Q: The target is a lipocalin-like domain-containing protein from Chryseobacterium.

Target sequence: MKKLFLSVAVFSAIVSCSSDNDNIKEEVSPIVGTWNQYKGEIYTTSDNTTEAVYPHGCESENTFEYNKTEVNTVGYAPNKEGVCVPSEYHNAKYTYDKDSKKLRYGNNTRFYTVSKLTFTEMVTEDRSEDRDGDGMKDVVTRYFRRIK

Starting minibinder: SSSIENFIEALKILKEILEEDLSEDELAQKFKNIYLHVEKMDKEDQKLIIKILAEAAKTTKNKIVKEYITAFVEFLERQQQ

Backbone model:
Amino acid sequence: MKKLFLSVAVFSAIVSCSSDNDNIKEEVSPIVGTWNQYKGEIYTTSDNTTEAVYPHGCESENTFEYNKTEVNTVGYAPNKEGVCVPSEYHNAKYTYDKDSKKLRYGNNTRFYTVSKLTFTEMVTEDRSEDRDGDGMKDVVTRYFRRIK
Amino acid sequence: SSSIENFIEALKILKEILEEDLSEDELAQKFKNIYLHVEKMDKEDQKLIIKILAEAAKTTKNKIVKEYITAFVEFLERQQQ
């Protein structure tokens, strides 16, 4: 479960790449800011079930900071006195297309669907695919609240 | 470039939110734009705009707009702490 609340950002944030920006005038997107993941859901298609998953311990303090082009994530873990401190840092480039609702990290063809984006809440959906032929697709939904 | 200028701009955007038929994506963008102005206000103007927003939430008949303003006010109140 630790992997669910940080690993989606960790896996996505590992990819490093550069791109040229066109000189297109844009408004600042609502995705820009700092978010905290407070809930996850795993939908298992084979048995049509949904399991709610919540952050454990210091995971509840994890942050996802989106500027205009990059996401900076901070994972929290207890130190030897049991105090939650920053313990993981990741950075990745991202794009968000508001028309298609596709959120992508780096040059990865994999995308997340942003099913809700208000100023205060963001919900993302990730559809896993198993190429080993079992035919099962899980949908992982992540719920974020804005903290900045 | 002043707190009052940002306050006035935020009020103009709030008027658009209350009077125009906006999609949820447009609403999200409008609240982002209000927040960018709120960040540049002094504390007294921030407290005042929060009160105005809260009153707008009570009086609007649009359920989506009411929900979004309410959530926005709660967020701003947390920033004040």
């Amino acid at each position: 479960m630790k992997k669910l609340f940080l690993s989606v950002a960790v896996f996505s944030a590992i990819v490093s790449c550069s791109s040229d920006n066109d000189n297109i005038k844009e408004e600042v997107s609502p995705i820009v800011g700092t978010w905290n993941q407070y809930k996850g859901e795993i939908y298992t298609t084979s048995d049509n079930t949904t399991e709610a998953v919540y952050p454990h311990g210091c995971e509840s303090e994890n942050t996802f900071e989106y500027n205009k082009t990059e996401v900076n994530t901070v994972g929290y873990a207890p130190n030897k006195e049991g105090v939650c401190v920053p313990s993981e840092y990741h950075n990745a480039k991202y794009t968000y297309d508001k028309d298609s609702k596709k959120l992508r990290y780096g040059n990865n063809t994999r995308f997340y669907t942003v099913s809700k984006l208000t100023f205060t809440e963001m919900v993302t959906e990730d559809r896993s695919e198993d190429r080993d032929g079992d035919g099962m697709k899980d949908v992982v939904t992540r719920y974020f609240r804005r903290i900045k | 470039s002043s707190s009052i200028e940002n306050f006035i701009e935020a009020l103009k955007i709030l008027k658009e939110i209350l009077e125009e038929d906006l999609s949820e994506d447009e609403l999200a963008q409008k609240f982002k734009n209000i927040y960018l102005h709120v960040e540049k206000m002094d504390k007294e103007d921030q407290k005042l705009i929060i009160k105005i927003l809260a009153e707008a939430a009570k009086t609007t008949k649009n359920k989506i707009v009411k929900e979004y303003i309410t959530a926005f006010v709660e967020f701003l109140e947390r920033q004040q702490q």

Every structure and outcome here is a computed prediction, not a laboratory measurement.

The first replacement is A28W, in helix 2, where the binder's Ala28 rests against target Pro30 and Thr118. What is the predicted consequence for binding?

A: Decline. Trp28 keeps those contacts and reaches target Phe119, but the binder shifts. Its Asp25 loses a salt bridge to target Lys101, and its Gln29 lets go of target Glu27 and Val28. The large ring probably needs more room than this spot offers.

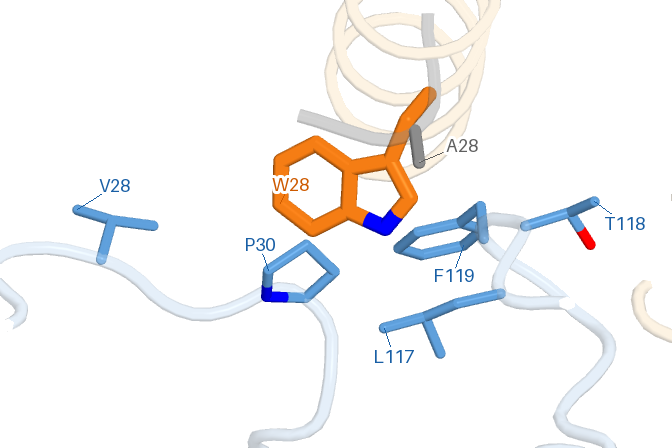
A28W beside target Pro30, Thr118 and Phe119, with the old side chain gray, the new one orange and target residues blue. Only one of the repeated predictions is pictured each time, with dashes for its possible hydrogen bonds; the text counts only contacts that most of the models share.

Q: In helix 2, binder Gln29 touches target Glu27 and hydrogen-bonds to the backbone of target Val28, while binder Phe31 meets target Phe119. Is Q29R with F31I an upgrade?

A: No, a predicted downgrade. Arg29 forms a salt bridge with target Glu27 and touches Pro30, but loses the backbone bond and approaches the target's positive Lys98. Ile31 still meets target Phe119. Either replacement could be responsible.

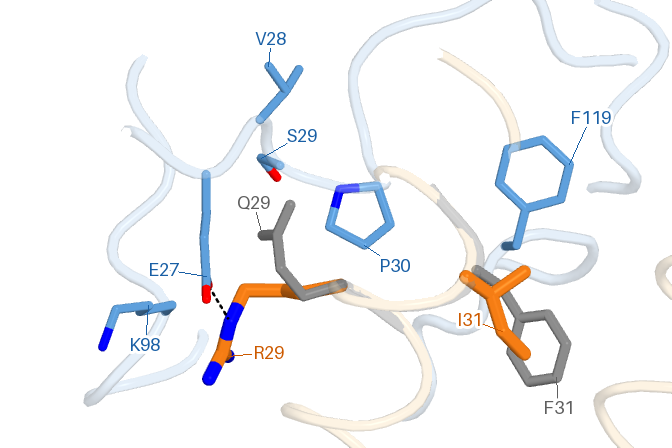
Q29R and F31I with target Glu27, Val28, Pro30, Lys98 and Phe119.

Q: Binder Phe75, in helix 4, lies against target Phe119, Arg146, Ile147 and Lys148. Is the F75Q variant worse at binding than the incumbent, the best design so far?

A: Yes, it is predicted to be far worse, with no reliable placement on the target. A flexible polar amide probably cannot substitute for the ring's broad nonpolar face.

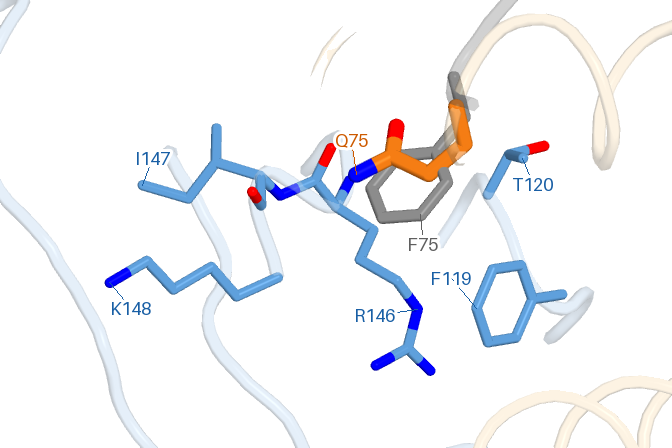
F75Q with target Phe119, Arg146, Ile147 and Lys148.

Q: How does F75I, replacing that same ring, affect affinity?

A: Predicted affinity falls sharply, and again no convincing bound arrangement emerges. Isoleucine is nonpolar but short and branched, which suggests that this position needs reach and shape as well as hydrophobicity.

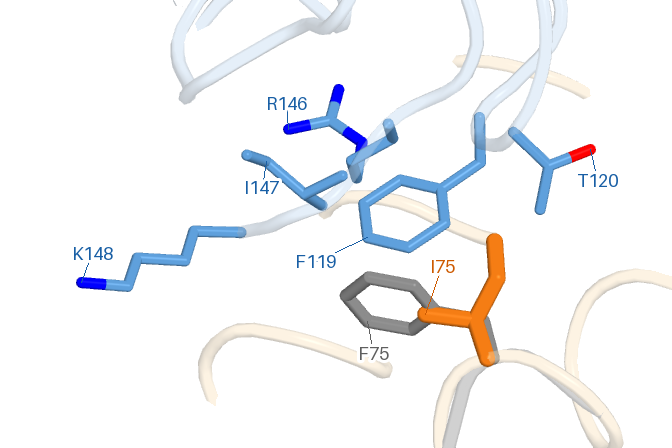
F75I laid onto the earlier design's pose, near target Phe119, Arg146, Ile147 and Lys148.

Q: Binder Ala28 touches target Pro30 and Thr118, and Leu36, further along helix 2, touches target Val28. Would A28S with L36V bind any differently?

A: Yes, much more weakly in the prediction. Ser28 keeps only target Thr118, and Val36 has no stable partner. Binder Asp25 and Gln29 also lose their contacts, although helix 4 gains some, including a salt bridge from its Glu67 to target Lys116. The pair seems to loosen helix 2's hold.

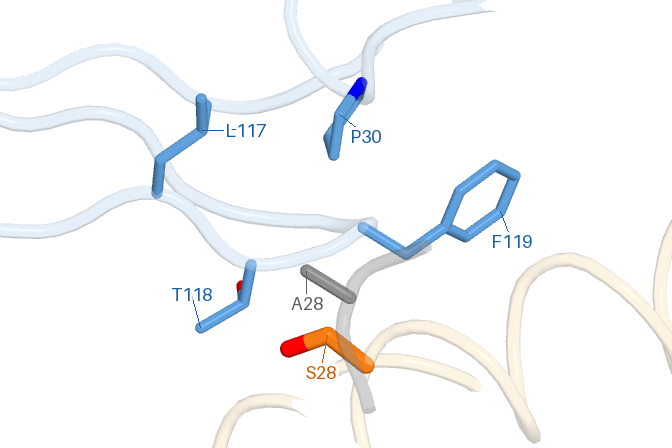
A28S with target Pro30, Thr118 and Phe119.

Q: Binder Tyr35, in helix 2, shares target Phe119 with binder Phe75. Do Y35F and F75L together make binding less effective?

A: Yes, far less effective, as modelled. Both still touch target Phe119. Phe35 picks up target Lys148, which Leu75 trades for Thr120. Elsewhere, helix 2 loses contacts with target Lys101, Pro30 and Val28. Those losses may explain the result, but neither replacement can be singled out.

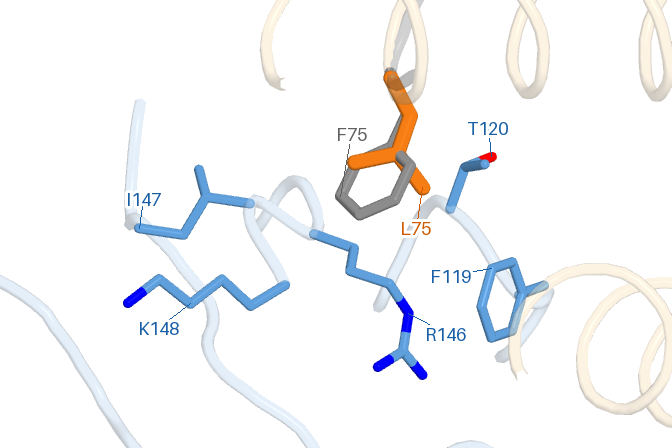
F75L near target Phe119, Thr120 and Lys148, with the old binder laid onto the new pose.

Q: Binder Tyr68, in helix 4, leans on target Thr118. What verdict describes the predicted effect of Y68R on binding?

A: Decline, and a large one. The variant has no dependable bound position, so there are no contacts to explain it. A long, positive side chain may be unwelcome near a stretch of the target that includes Lys116.

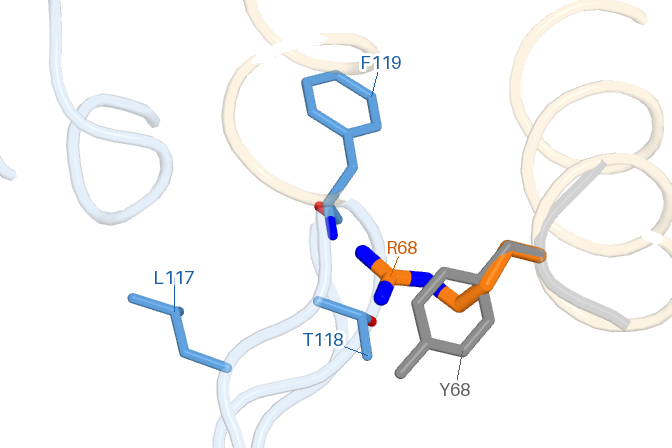
Y68R laid onto the earlier design's pose, beside target Leu117, Thr118 and Phe119.

Q: Binder Phe31 and Phe75 both press on target Phe119. Is F31V with F75Y an upgrade?

A: No, it is computed to be a major downgrade. Both new residues keep the old partners, while binder Ala28 loses target Pro30 and binder Glu67 pairs with target Lys116. These contacts hardly explain so large a drop. Valine may fill too little space, or the tyrosine hydroxyl may be costly to bury.

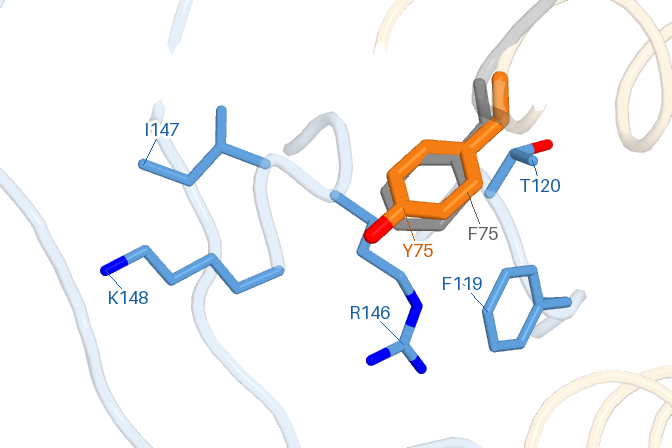
F75Y with target Phe119, Arg146, Ile147 and Lys148.

Q: In helix 4, Y68N replaces the ring on target Thr118, and E74D shortens a side chain with no lasting target contact. Does this variant bind worse than the incumbent?

A: No, it is predicted to bind better, and it becomes the incumbent, carrying both replacements forward. Asn68 only grazes target Thr118, and Asp74 still has no regular partner. The tyrosine evidently is not essential, but the contacts do not reveal why the pair helps or which replacement matters.

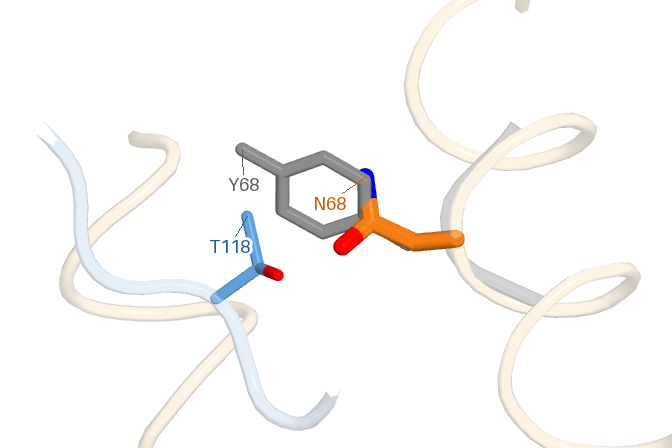
Y68N beside target Thr118.

Q: Binder Ala71, in helix 4, sits against target Thr120. What does A71L do to affinity?

A: Expected affinity decreases greatly. Leu71 touches target Thr120 and Glu121, but binder Lys32 loses target Pro30 and binder Leu36 loses target Val28. Extra bulk under helix 4 may lever part of helix 2 away.

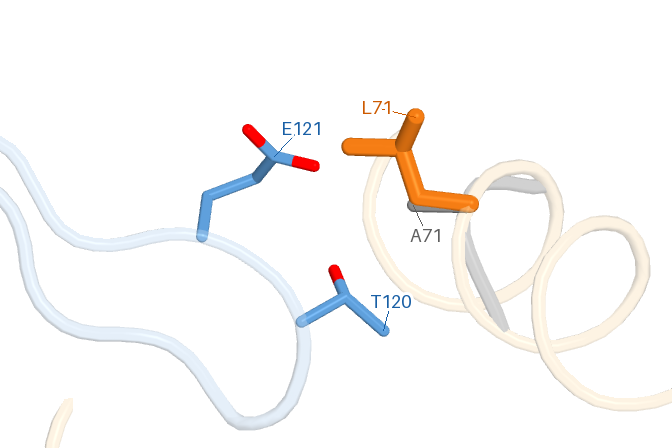
A71L near target Thr120 and Glu121, with the old binder laid onto the new pose.

Q: Binder Leu36 contacts target Val28, and Phe72, in helix 4, contacts target Phe119. Would L36F with F72P change binding?

A: Yes, modelled binding is much weaker, and the binder's placement becomes uncertain. Proline removes an aromatic contact and probably disrupts the helix, since it cannot donate a backbone hydrogen bond. The bulkier Phe36 may contribute too.

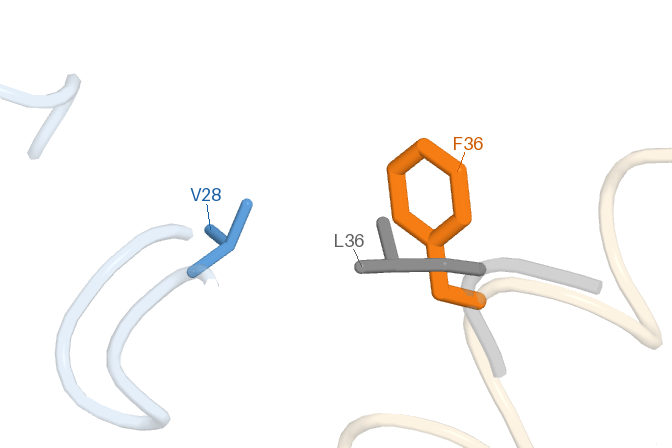
L36F laid onto the earlier design's pose, beside target Val28.

Q: Y35G with F75Q removes two binder rings that touch target Phe119. Does that render the binder less effective?

A: Yes, far less effective by prediction, with no trustworthy docking. F75Q was already very damaging alone in the starting design. Glycine may add to that by removing packing and destabilizing helix 2.

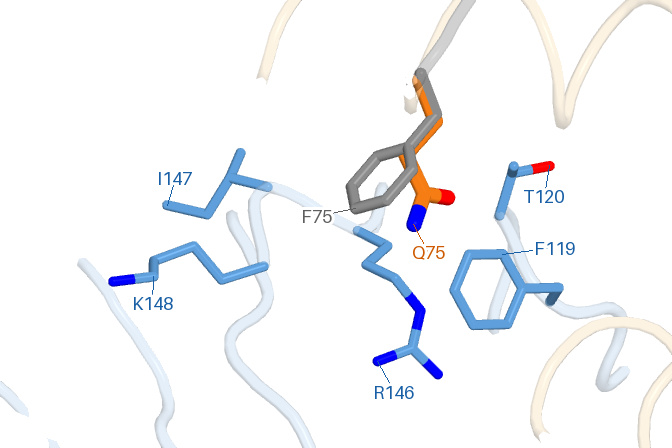
F75Q laid onto the earlier design's pose, near target Phe119, Arg146, Ile147 and Lys148.

Q: Binder Gln79, late in helix 4, hydrogen-bonds to the backbone of target Ile147. What is the expected consequence of Q79I?

A: Decline. Ile79 merely brushes target Ile147. Its side chain cannot hydrogen-bond, so this end of the helix probably loses a useful tether.

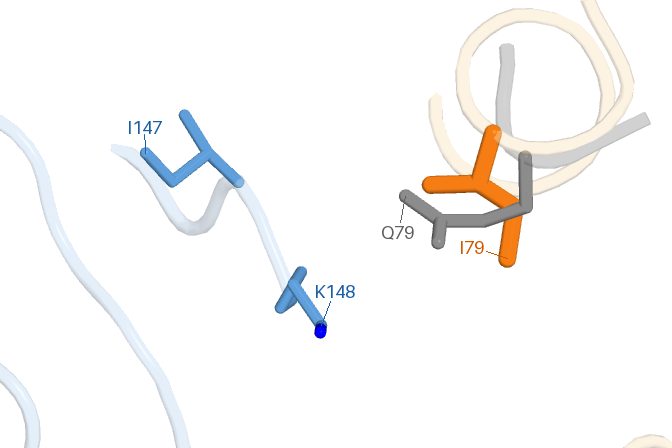
Q79I with target Ile147 and Lys148.

Q: Y35R replaces the binder's Tyr35, which rests on target Phe119. Is that an upgrade?

A: No, a steep downgrade in the prediction. Arg35 still touches target Phe119 but brings positive charge close to target Arg146. The binder shifts, and helix 2 loses contacts with target Glu27, Val28 and Pro30. Repulsion and the missing ring are both plausible causes.

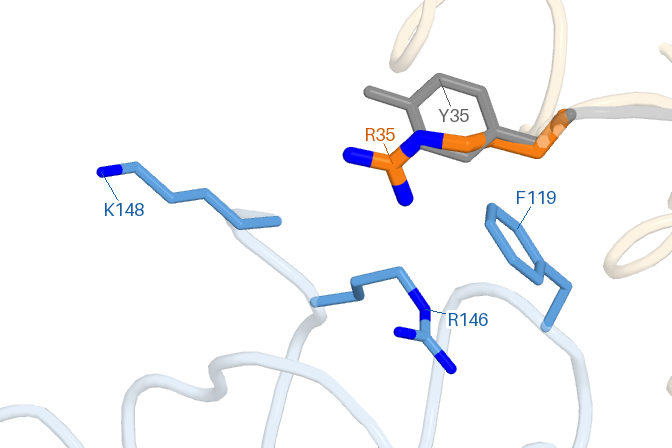
Y35R near target Phe119, Arg146 and Lys148, with the old binder laid onto the new pose.

Q: F75W enlarges the binder ring that spans target Phe119 and Arg146 through Lys148. Is this variant worse at binding than the incumbent?

A: No, it is predicted to be about equivalent, so Phe75 stays. Trp75 keeps those partners, adds target Thr120 and hydrogen-bonds to the backbone of target Arg146. The site appears to accept a larger aromatic face, though the extra contacts bring no clear benefit.

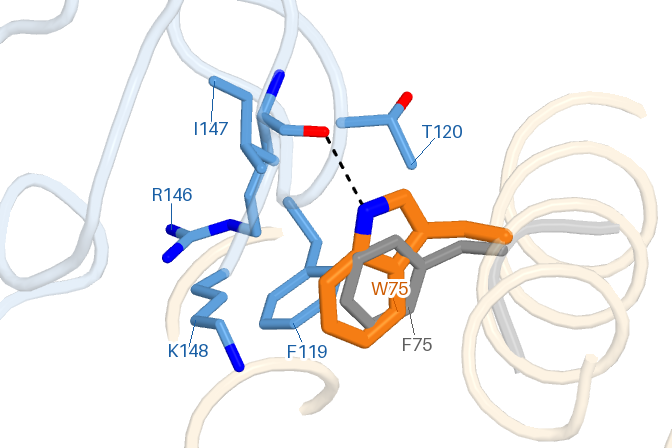
F75W near target Phe119, Thr120 and Arg146, with the old binder laid onto the new pose.

Q: Binder Lys32, in helix 2, touches target Val28, Ser29, Pro30 and Phe119, hydrogen-bonds to the backbone of target Val32, and lies near target Arg146. How does K32M affect affinity?

A: Predicted affinity increases, and K32M joins the incumbent. Met32 keeps target Val28, Pro30 and Phe119, giving up Ser29 and the hydrogen bond. Methionine offers similar reach without charge, so it probably suits these nonpolar neighbours while relieving repulsion from target Arg146.

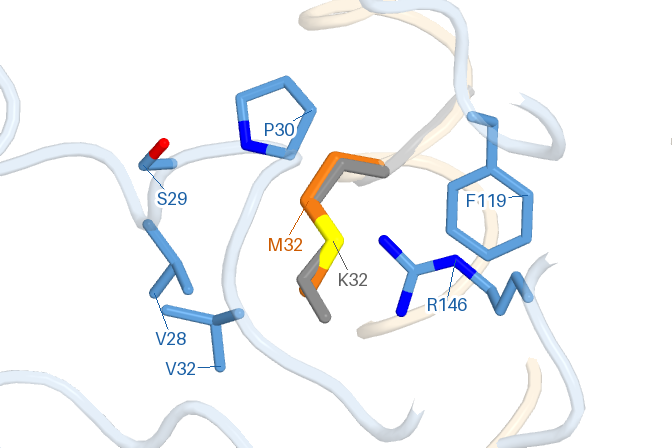
K32M with target Val28, Pro30, Val32, Phe119 and Arg146.

Q: Binder Asn33, in helix 2, just skims target Glu27, while binder Gln79 bonds to the backbone of target Ile147. Would N33R with Q79F bind any differently?

A: Yes, more weakly, as computed. Neither new side chain holds a target contact, and the binder shifts. Losing the backbone bond is a likely cause, as with Q79I, though Arg33 may share responsibility.

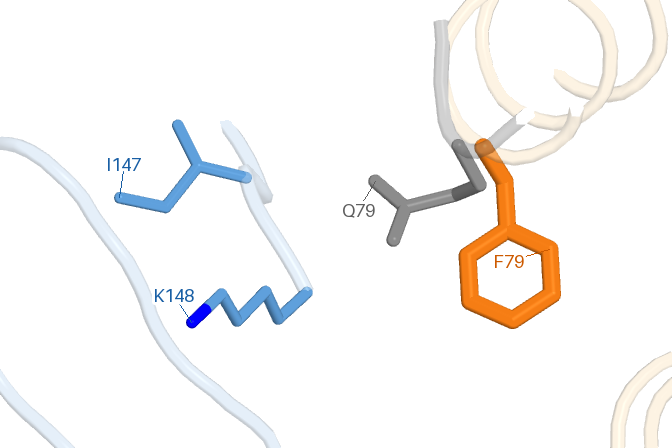
Q79F with target Ile147 and Lys148.

Q: Binder Asn68 makes only glancing contact with target Thr118. Does N68S make binding less effective?

A: No, predicted binding is about equally effective, and Asn68 stays. Ser68 has no persistent target contact, suggesting that asparagine's light touch contributes little.

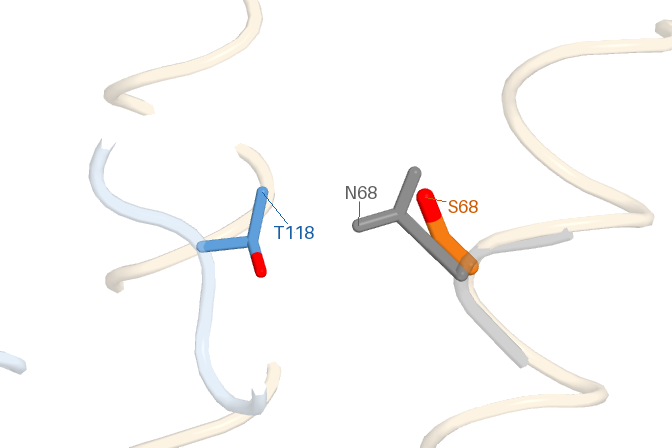
N68S beside target Thr118.

Q: Which design is best overall?

A: The one carrying K32M, Y68N and E74D: SSSIENFIEALKILKEILEEDLSEDELAQKFMNIYLHVEKMDKEDQKLIIKILAEAAKTTKNKIVKENITAFVDFLERQQQ

It is predicted to bind far better than the start, through a confidently modelled interface on helices 2 and 4.

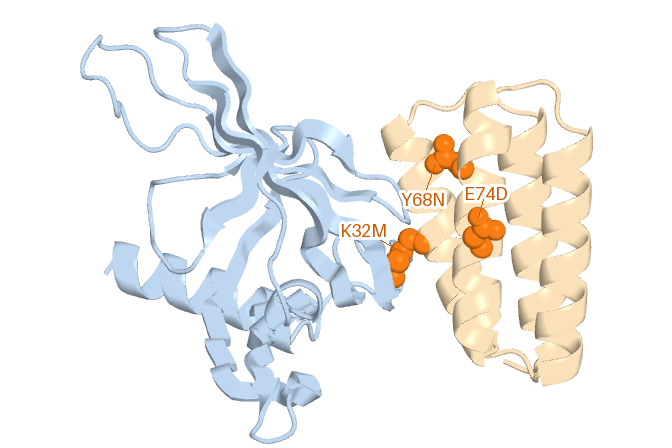
The whole final complex, with the target pale blue, the binder pale orange and side chains that differ from the start as orange spheres.

Q: What does this target want from a binder?

A: The predictions favor a nonpolar cluster around target Phe119, built from binder Phe31, Met32, Tyr35, Phe72 and Phe75. Position 75 does best with phenylalanine or tryptophan, which also cover target Arg146 through Lys148. Position 32 prefers methionine to lysine.

Around that cluster, they favor small alanines at binder positions 28 and 71, and Gln79 bonded to the backbone of target Ile147. The best design also has Glu24 against target Thr118, Asp25 paired with target Lys101, and Gln29 and Leu36 holding target Val28, though their individual worth is untested. Binder position 68 needs little contact and accepts asparagine or serine.

The predictions argue against bulk at binder positions 28 and 71, positive charge at 32, 35 or 68, glutamine or isoleucine at 75, and nonpolar residues at 79. Smaller side chains at 31 and proline at 72 also look risky, although both appear only alongside other replacements.